# Designing a minibinder for ADP-ribosylation factor-like protein 14

The target was ADP-ribosylation factor-like protein 14: MGGFLSTIHEALKSFYGLEARILMLGLDAAGKTTIVYRLKLNETVTTIPTIGFNVETVEPMKGVTFTVWDVGSQTKIRALWKHYFTNTDGLLFVVDSADPERFEESRSELEAIFENDEMRGVPLVVLANKQDLPGARSPSVLVEELGLRKLLGHEWHVQSCCATIGDGLVEGLEKLSEMIKQRRKTSQRW

The starting minibinder was: SREEERREIREELRLVKEVAARILERMKKLRKNRGDPKAQRRYSAHSDIYRSMMADIGELEEELQ

This is the structural model for those sequences.
């Protein structure tokens, strides 16, 4: 699987020279732990799976940090996400595409995230994970079910992926880096 | 109700304290590796979050007065 490792490295290259703080969120069991492993964000010494919850901040490239909430199903823990919003440059939101019963819950969380002033204008990539499973909904369905067209003022993209084999992860990260760079060119600081 | 509101504040306080404690433990480990620039940058990122949580803890405790 040499191509597999090369592909992940290629995705991270899109962040070369970009100082950025990336936040990865999503409901429990959406696949965040697998994505962390595939992207080597844990570097084998920094990520420890937990039974309850875990939050890790890693720096896979100079100047680029990823903060990952790998949590159980407790809704109250999600209330703590707000502490990670300050100085966040990009949001990766992981969704289990094969679990439509929870799409509304994901939508509610996304709405709450972007109601916070600290997240104003932050680009969003939804990682529509588990596309290999029967019953997985397409990206176009997720756009509607998550209410993304109503996220005015935020660039967004839905990326089909399968974290267990790595499909789509490179594309998702490349898109996020592009959106972060574009936002900086049009920054309200001008 | 006031009793329900206070119960919710106490639960949030418990959770914030638990996560803050985990972040502090991580910061202590990163500080032991002070010669590593990667560890220093990670420490700074954790420190920002820790300060935000400690401020929230102070506000929540004040609300319980």
């Amino acid at each position: 699987m040499g191509g597999f490792l090369s592909t992940i490295h290629e995705a991270l290259k899109s962040f070369y020279g970009l100082e950025a703080r990336i936040l990865m969120l999503g409901l429990d069991a959406a696949g965040k732990t697998t994505i962390v492993y595939r992207l080597k964000l844990n570097e084998t010494v920094t990520t420890i799976p937990t039974i309850g919850f875990n939050v890790e901040t890693v720096e896979p490239m100079k100047g680029v940090t990823f903060t990952v909430w790998d949590v159980g199903s407790q809704t109250k823990i999600r209330a703590l996400w707000k502490h990670y919003f300050t100085n966040t440059d990009g949001l990766l939101f992981v969704v289990d595409s094969a679990d439509p019963e929870r799409f509304e819950e994901s939508r509610s969380e996304l709405e709450a995230i972007f109601e916070n002033d600290e997240m104003r204008g932050v680009p969003l990539v939804v990682l529509a994970n588990k596309q290999d499973l029967p019953g997985a909904r397409s990206p176009s369905v997720l756009v509607e079910e998550l209410g993304l067209r109503k996220l005015l003022g935020h660039e967004w993209h839905v990326q089909s992926c399968c974290a267990t084999i790595g499909d789509g992860l490179v594309e998702g990260l490349e898109k996020l880096s592009e959106m972060i760079k574009q936002r900086r060119k049009t920054s309200q600081r001008w | 109700s006031r009793e329900e509101e206070r119960r919710e504040i106490r639960e949030e306080l418990r959770l914030v304290k638990e996560v803050a404690a985990r972040i502090l433990e991580r910061m202590k480990k990163l500080r032991k590796n002070r010669g590593d620039p990667k560890a220093q940058r990670r420490y700074s990122a954790h420190s920002d979050i820790y300060r935000s949580m400690m401020a929230d803890i102070g506000e929540l405790e004040e609300e319980l007065q």

All structures and binding effects here were computed, and none was measured.

## The target's strands and nearby Tyr84

The first change was R41E/R42D, and the predicted hold on the target was looser. Two arginines on the binder's second helix became acidic. Neither design could be placed reliably on the target, so contacts offered no explanation. The start remained the baseline.

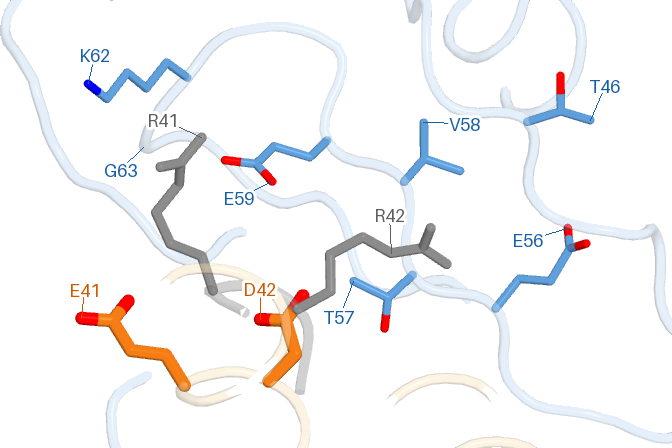
R41E/R42D near target Glu59 and Lys62, with old side chains gray, new ones orange and target residues blue. The close-ups each come from a single predicted structure, whose polar contacts are dashed; the text follows the consensus of the predictions, so the two can differ.

Against that baseline, R26K/I49V likely won on predicted binding, and a defined complex emerged. On the binder's first helix, Lys26 formed a salt bridge with target Glu56 and a hydrogen bond to the target's Val55 backbone. On the second, Val49 rested against target Tyr84. Either change could have helped, and both were carried forward.

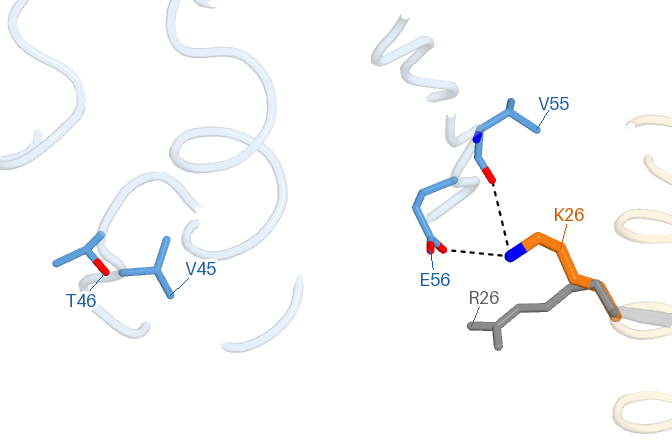
R26K beside target Val55 and Glu56.

With R22G/I23Y, the modelled binder appeared to bind far less tightly. Binder Arg22 had lain against target Phe53 and hydrogen-bonded to its backbone, while Ile23 had grazed target Tyr84. The mutant had no reliable placement. Glycine may have destabilized the first helix, or tyrosine may have crowded the interface.

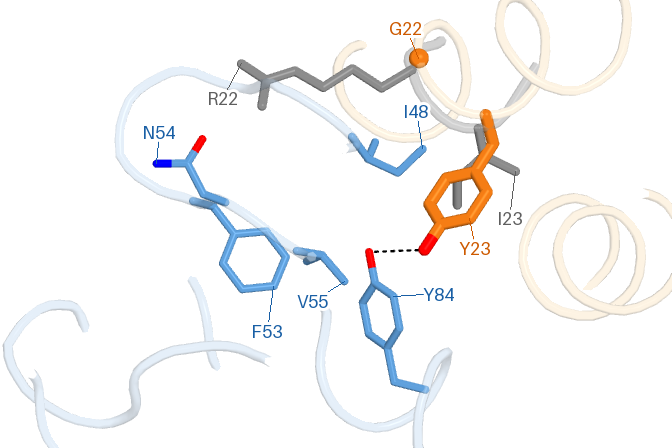
R22G/I23Y with target Phe53, Val55 and Tyr84.

Our model suggested that R22V/K38Y left recognition about the same. Binder position 22 lost its hold on target Phe53, and binder Glu18 and Val19 let go of target Phe53 and Trp69, respectively. On the second helix, Tyr38 gave up lysine's hydrogen bond to the target's Glu59 backbone but leaned on both Glu59 and Lys62, perhaps compensating. The baseline stayed.

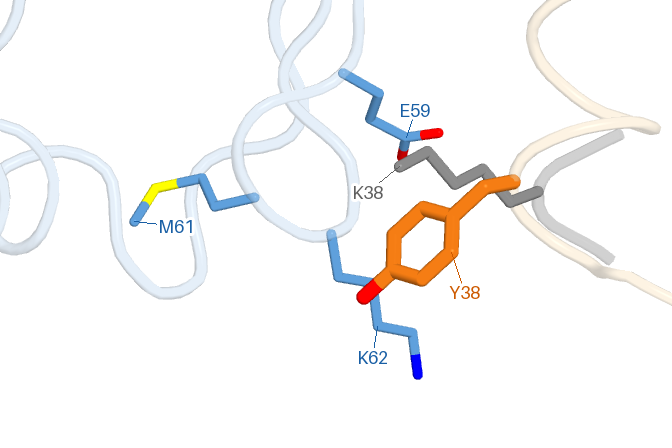
K38Y beside target Glu59 and Lys62.

Next came I23M/K38D, which diminished predicted binding. Binder Met23, like isoleucine before it, only skimmed the target. Asp38 lost lysine's backbone hydrogen bond and put a negative charge beside target Glu59. That repulsion plausibly outweighed new contacts from binder Arg41 and Arg42 to target Lys62 and Glu59.

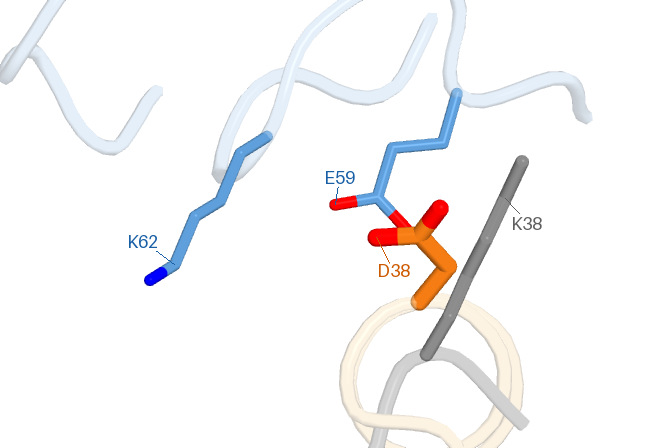
K38D with target Glu59 and Lys62.

When R22V/K26Y was introduced, the modelled complex was weaker. Binder Val22 met target Ile48 instead of Phe53, and Tyr26 traded lysine's links to target Val55 and Glu56 for a hydrogen bond and packing with Thr46. Binder Glu18 and Val19 again lost contacts. Since R22V had appeared in a tie, suspicion fell on losing Lys26, although that change was not isolated.

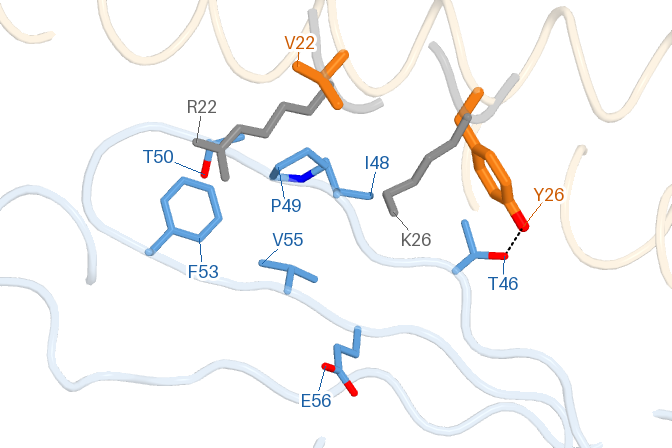
R22V/K26Y among target Thr46, Ile48, Phe53 and Glu56.

## Around target His83, Thr57 and Arg21

The next change was E8Q/M53V, and the predicted hold was far looser. Binder Glu8, on the first helix, had only brushed target Lys76, whereas Met53, on the second, had sat against target His83. The mutant could not be docked with confidence. Perhaps valine was too short to replace methionine.

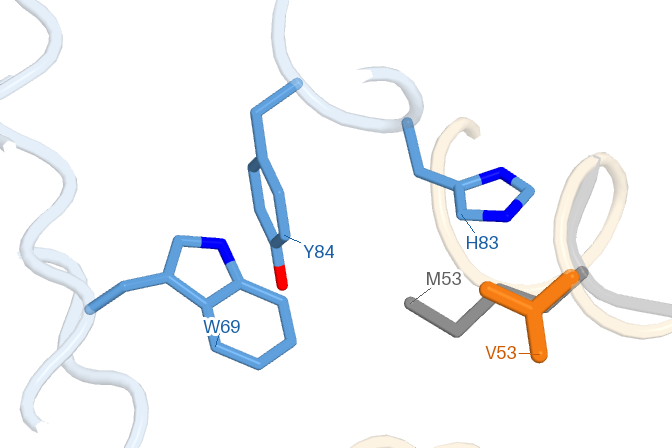
M53V near target Trp69, His83 and Tyr84.

Against the baseline, R42I/S52T likely tied on computed binding. Binder Ile42 exchanged arginine's hydrogen bond to the target's Thr57 backbone for packing along Thr57, Val58 and Glu59. Binder Thr52 preserved serine's hydroxyl and its hydrogen bond to target His83. Neither change was kept.

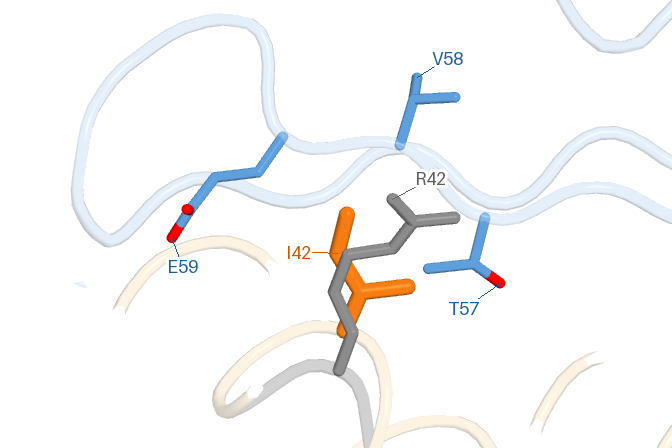
R42I beside target Thr57, Val58 and Glu59.

With R42L/A45V, the binder was predicted to bind far more tightly. Binder Leu42 replaced arginine's hydrogen bond with packing against target Thr57 and Val58. Where Ala45 had scarcely reached target Arg21, valine nestled against both Arg21 and Thr57. Nearby, binder Ser44 gained a hydrogen bond to target Arg21, and Asp48 engaged target Thr86 and Asn87, although the first helix lost some contacts with target Phe53 and Trp69.

Why did this differ from the previous mutant? Isoleucine was nonpolar too, so leucine's shape, the added bulk at position 45, or both may have seated the second helix better on the target's strands. This became the baseline.

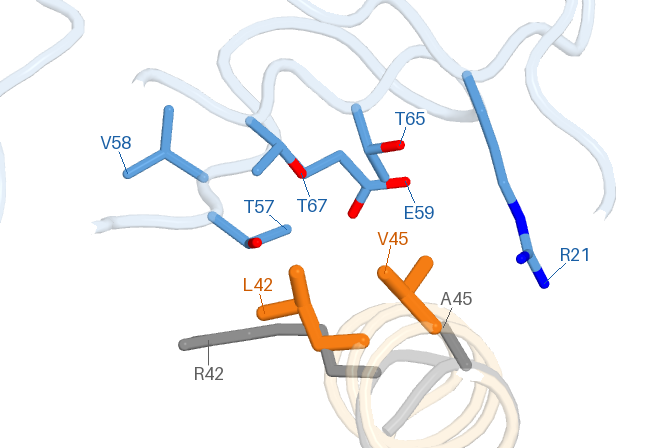
R42L/A45V with target Arg21, Thr57 and Val58.

## From target Ile48 to Val58

Our model suggested that E18Q/R22L had little effect on recognition. Binder Gln18 stayed against target Ile51 without glutamate's hydrogen bond to Thr50, and position 22 remained marginal. Binder Leu15 gained contact with target Lys76, while Lys26 lost its bond to the target's Val55 backbone. These shifts may have balanced, and the baseline stayed.

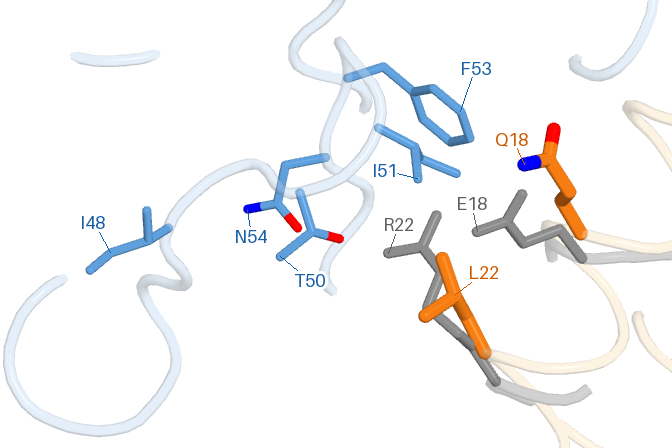
E18Q/R22L near target Thr50, Ile51 and Phe53.

Then came L42M/H46Y, which left predicted binding essentially unaffected. Binder Met42 covered target Thr57 and Val58 as leucine had, and Tyr46 met target Thr57 more fully than histidine. The extra contact brought no evident benefit, and neither change was adopted.

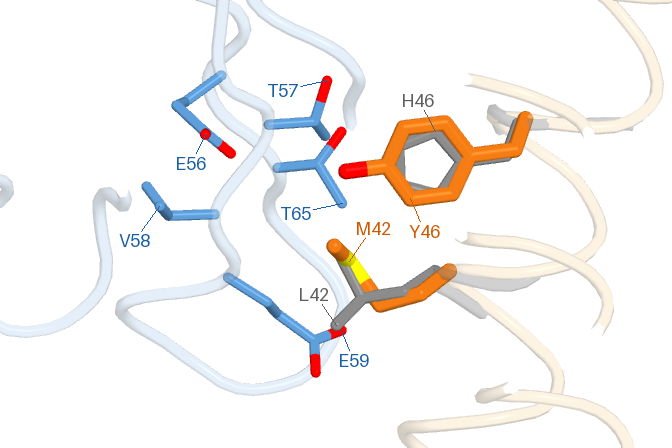
L42M/H46Y beside target Thr57 and Val58.

When I23R/K26S was introduced, the computed complex was much weaker. Binder Arg23 turned a glancing contact with target Tyr84 into a hydrogen bond, but Ser26 lost lysine's links to target Val55 and Glu56. Despite new contacts elsewhere, binder Val19 left target Phe53, and Leu42 left target Thr57 and Val58. Serine was probably too short to reach lysine's partners, though Arg23 may also have shifted the binder.

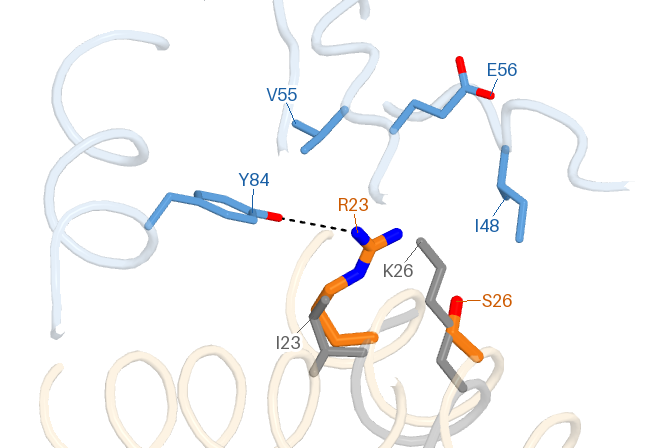
I23R/K26S with target Val55, Glu56 and Tyr84.

## The target's Leu80 to Asn87 stretch

The change E18D/D48H gave a looser predicted hold. The shorter binder Asp18 lost target Thr50 and Ile51. Binder His48 still touched target Thr86 but lacked aspartate's salt bridge with Arg21 and hydrogen bond to Asn87. Binder Ser44 also lost its bond to target Arg21. Added packing along the first helix apparently could not replace these polar links.

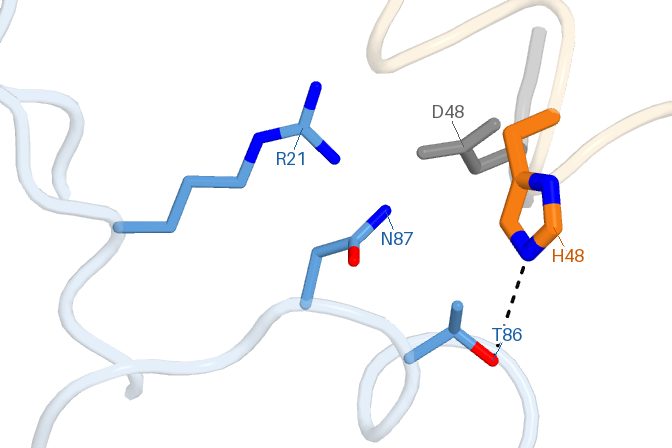
D48H among target Arg21, Thr86 and Asn87.

Against the baseline, V16T/D56N likely won on predicted binding. Valine at binder position 16 had rested on target Leu80, whereas threonine only grazed Leu80 and His83. Binder Asn56 kept aspartate's hydrogen bond and packing with target His83 but lost its salt bridge to Lys82. Binder Arg22 gained a hydrogen bond to target Thr50. These contacts did not clearly explain the improvement. Both changes joined the baseline.

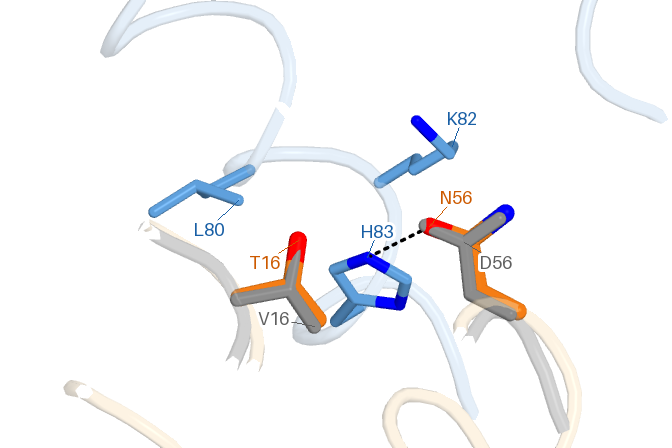
V16T/D56N near target Leu80, Lys82 and His83.

## The target loops at Thr50 and Glu59

With R22W/H46A, the modelled binder appeared to bind far less tightly. Binder Arg22 had touched target Ile48 and hydrogen-bonded to Thr50, while His46 had hardly met target Thr57. No dependable complex emerged for the mutant. Tryptophan may have been too bulky for that loop, but the alanine could also have contributed.

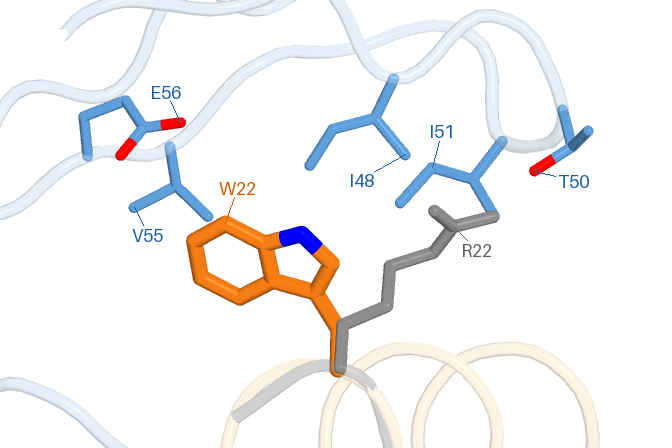
R22W laid onto the baseline's pose, near target Ile48, Thr50 and Ile51.

Our model suggested that K38R/R41D greatly hindered recognition. Binder Lys38 and Arg41 had both lain against target Glu59, with Arg41 forming a salt bridge. The mutant's placement was uncertain. Since K38R preserved the charge, reversing it at position 41 seemed the likelier cause.

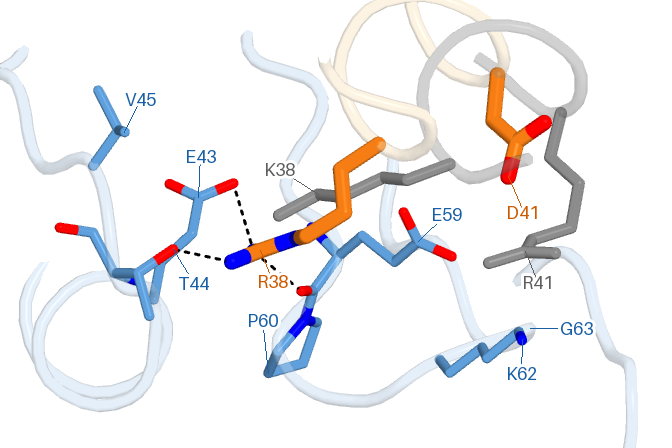
K38R/R41D near target Glu59 and Lys62.

## The whole interface

The best design carried V16T/R26K/R42L/A45V/I49V/D56N. It had a confidently modelled interface and was predicted to bind far better than the start.

Its sequence was: SREEERREIREELRLTKEVAARILEKMKKLRKNRGDPKAQRLYSVHSDVYRSMMANIGELEEELQ

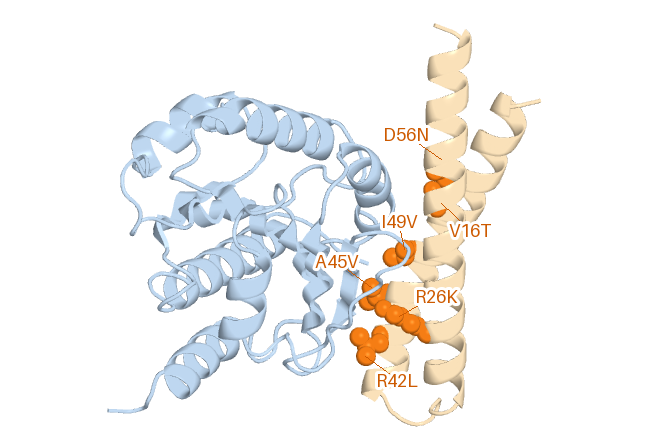
The final complex, with the target pale blue, the binder pale orange and side chains that differ from the start as orange spheres.

So what did this target want? Along the binder's second helix, the predictions favored nonpolar packing: leucine or methionine at 42 against target Thr57 and Val58, valine at 45 against target Arg21, Thr57 and Thr65, valine at 49 against target Tyr84, and methionine at 53 against target His83. Polar partners lay alongside, with binder Ser44 and Asp48 meeting target Arg21, and neutral hydrogen-bonding residues at 52 and 56 meeting target His83.

They also favored positive charges facing the target's acids: binder Lys26 at Glu56, and binder Arg41 at Glu59. On the first helix, Glu18, Val19 and Arg22 covered the target's Ile48 to Phe53 stretch, though position 22 tolerated valine or leucine in some pairings.

Because changes came in pairs, the warnings remained inferences. The predictions disfavored acids at binder positions 38 and 41, glycine or tryptophan at 22, a shorter side chain at 53, and the loss of Lys26 or Asp48.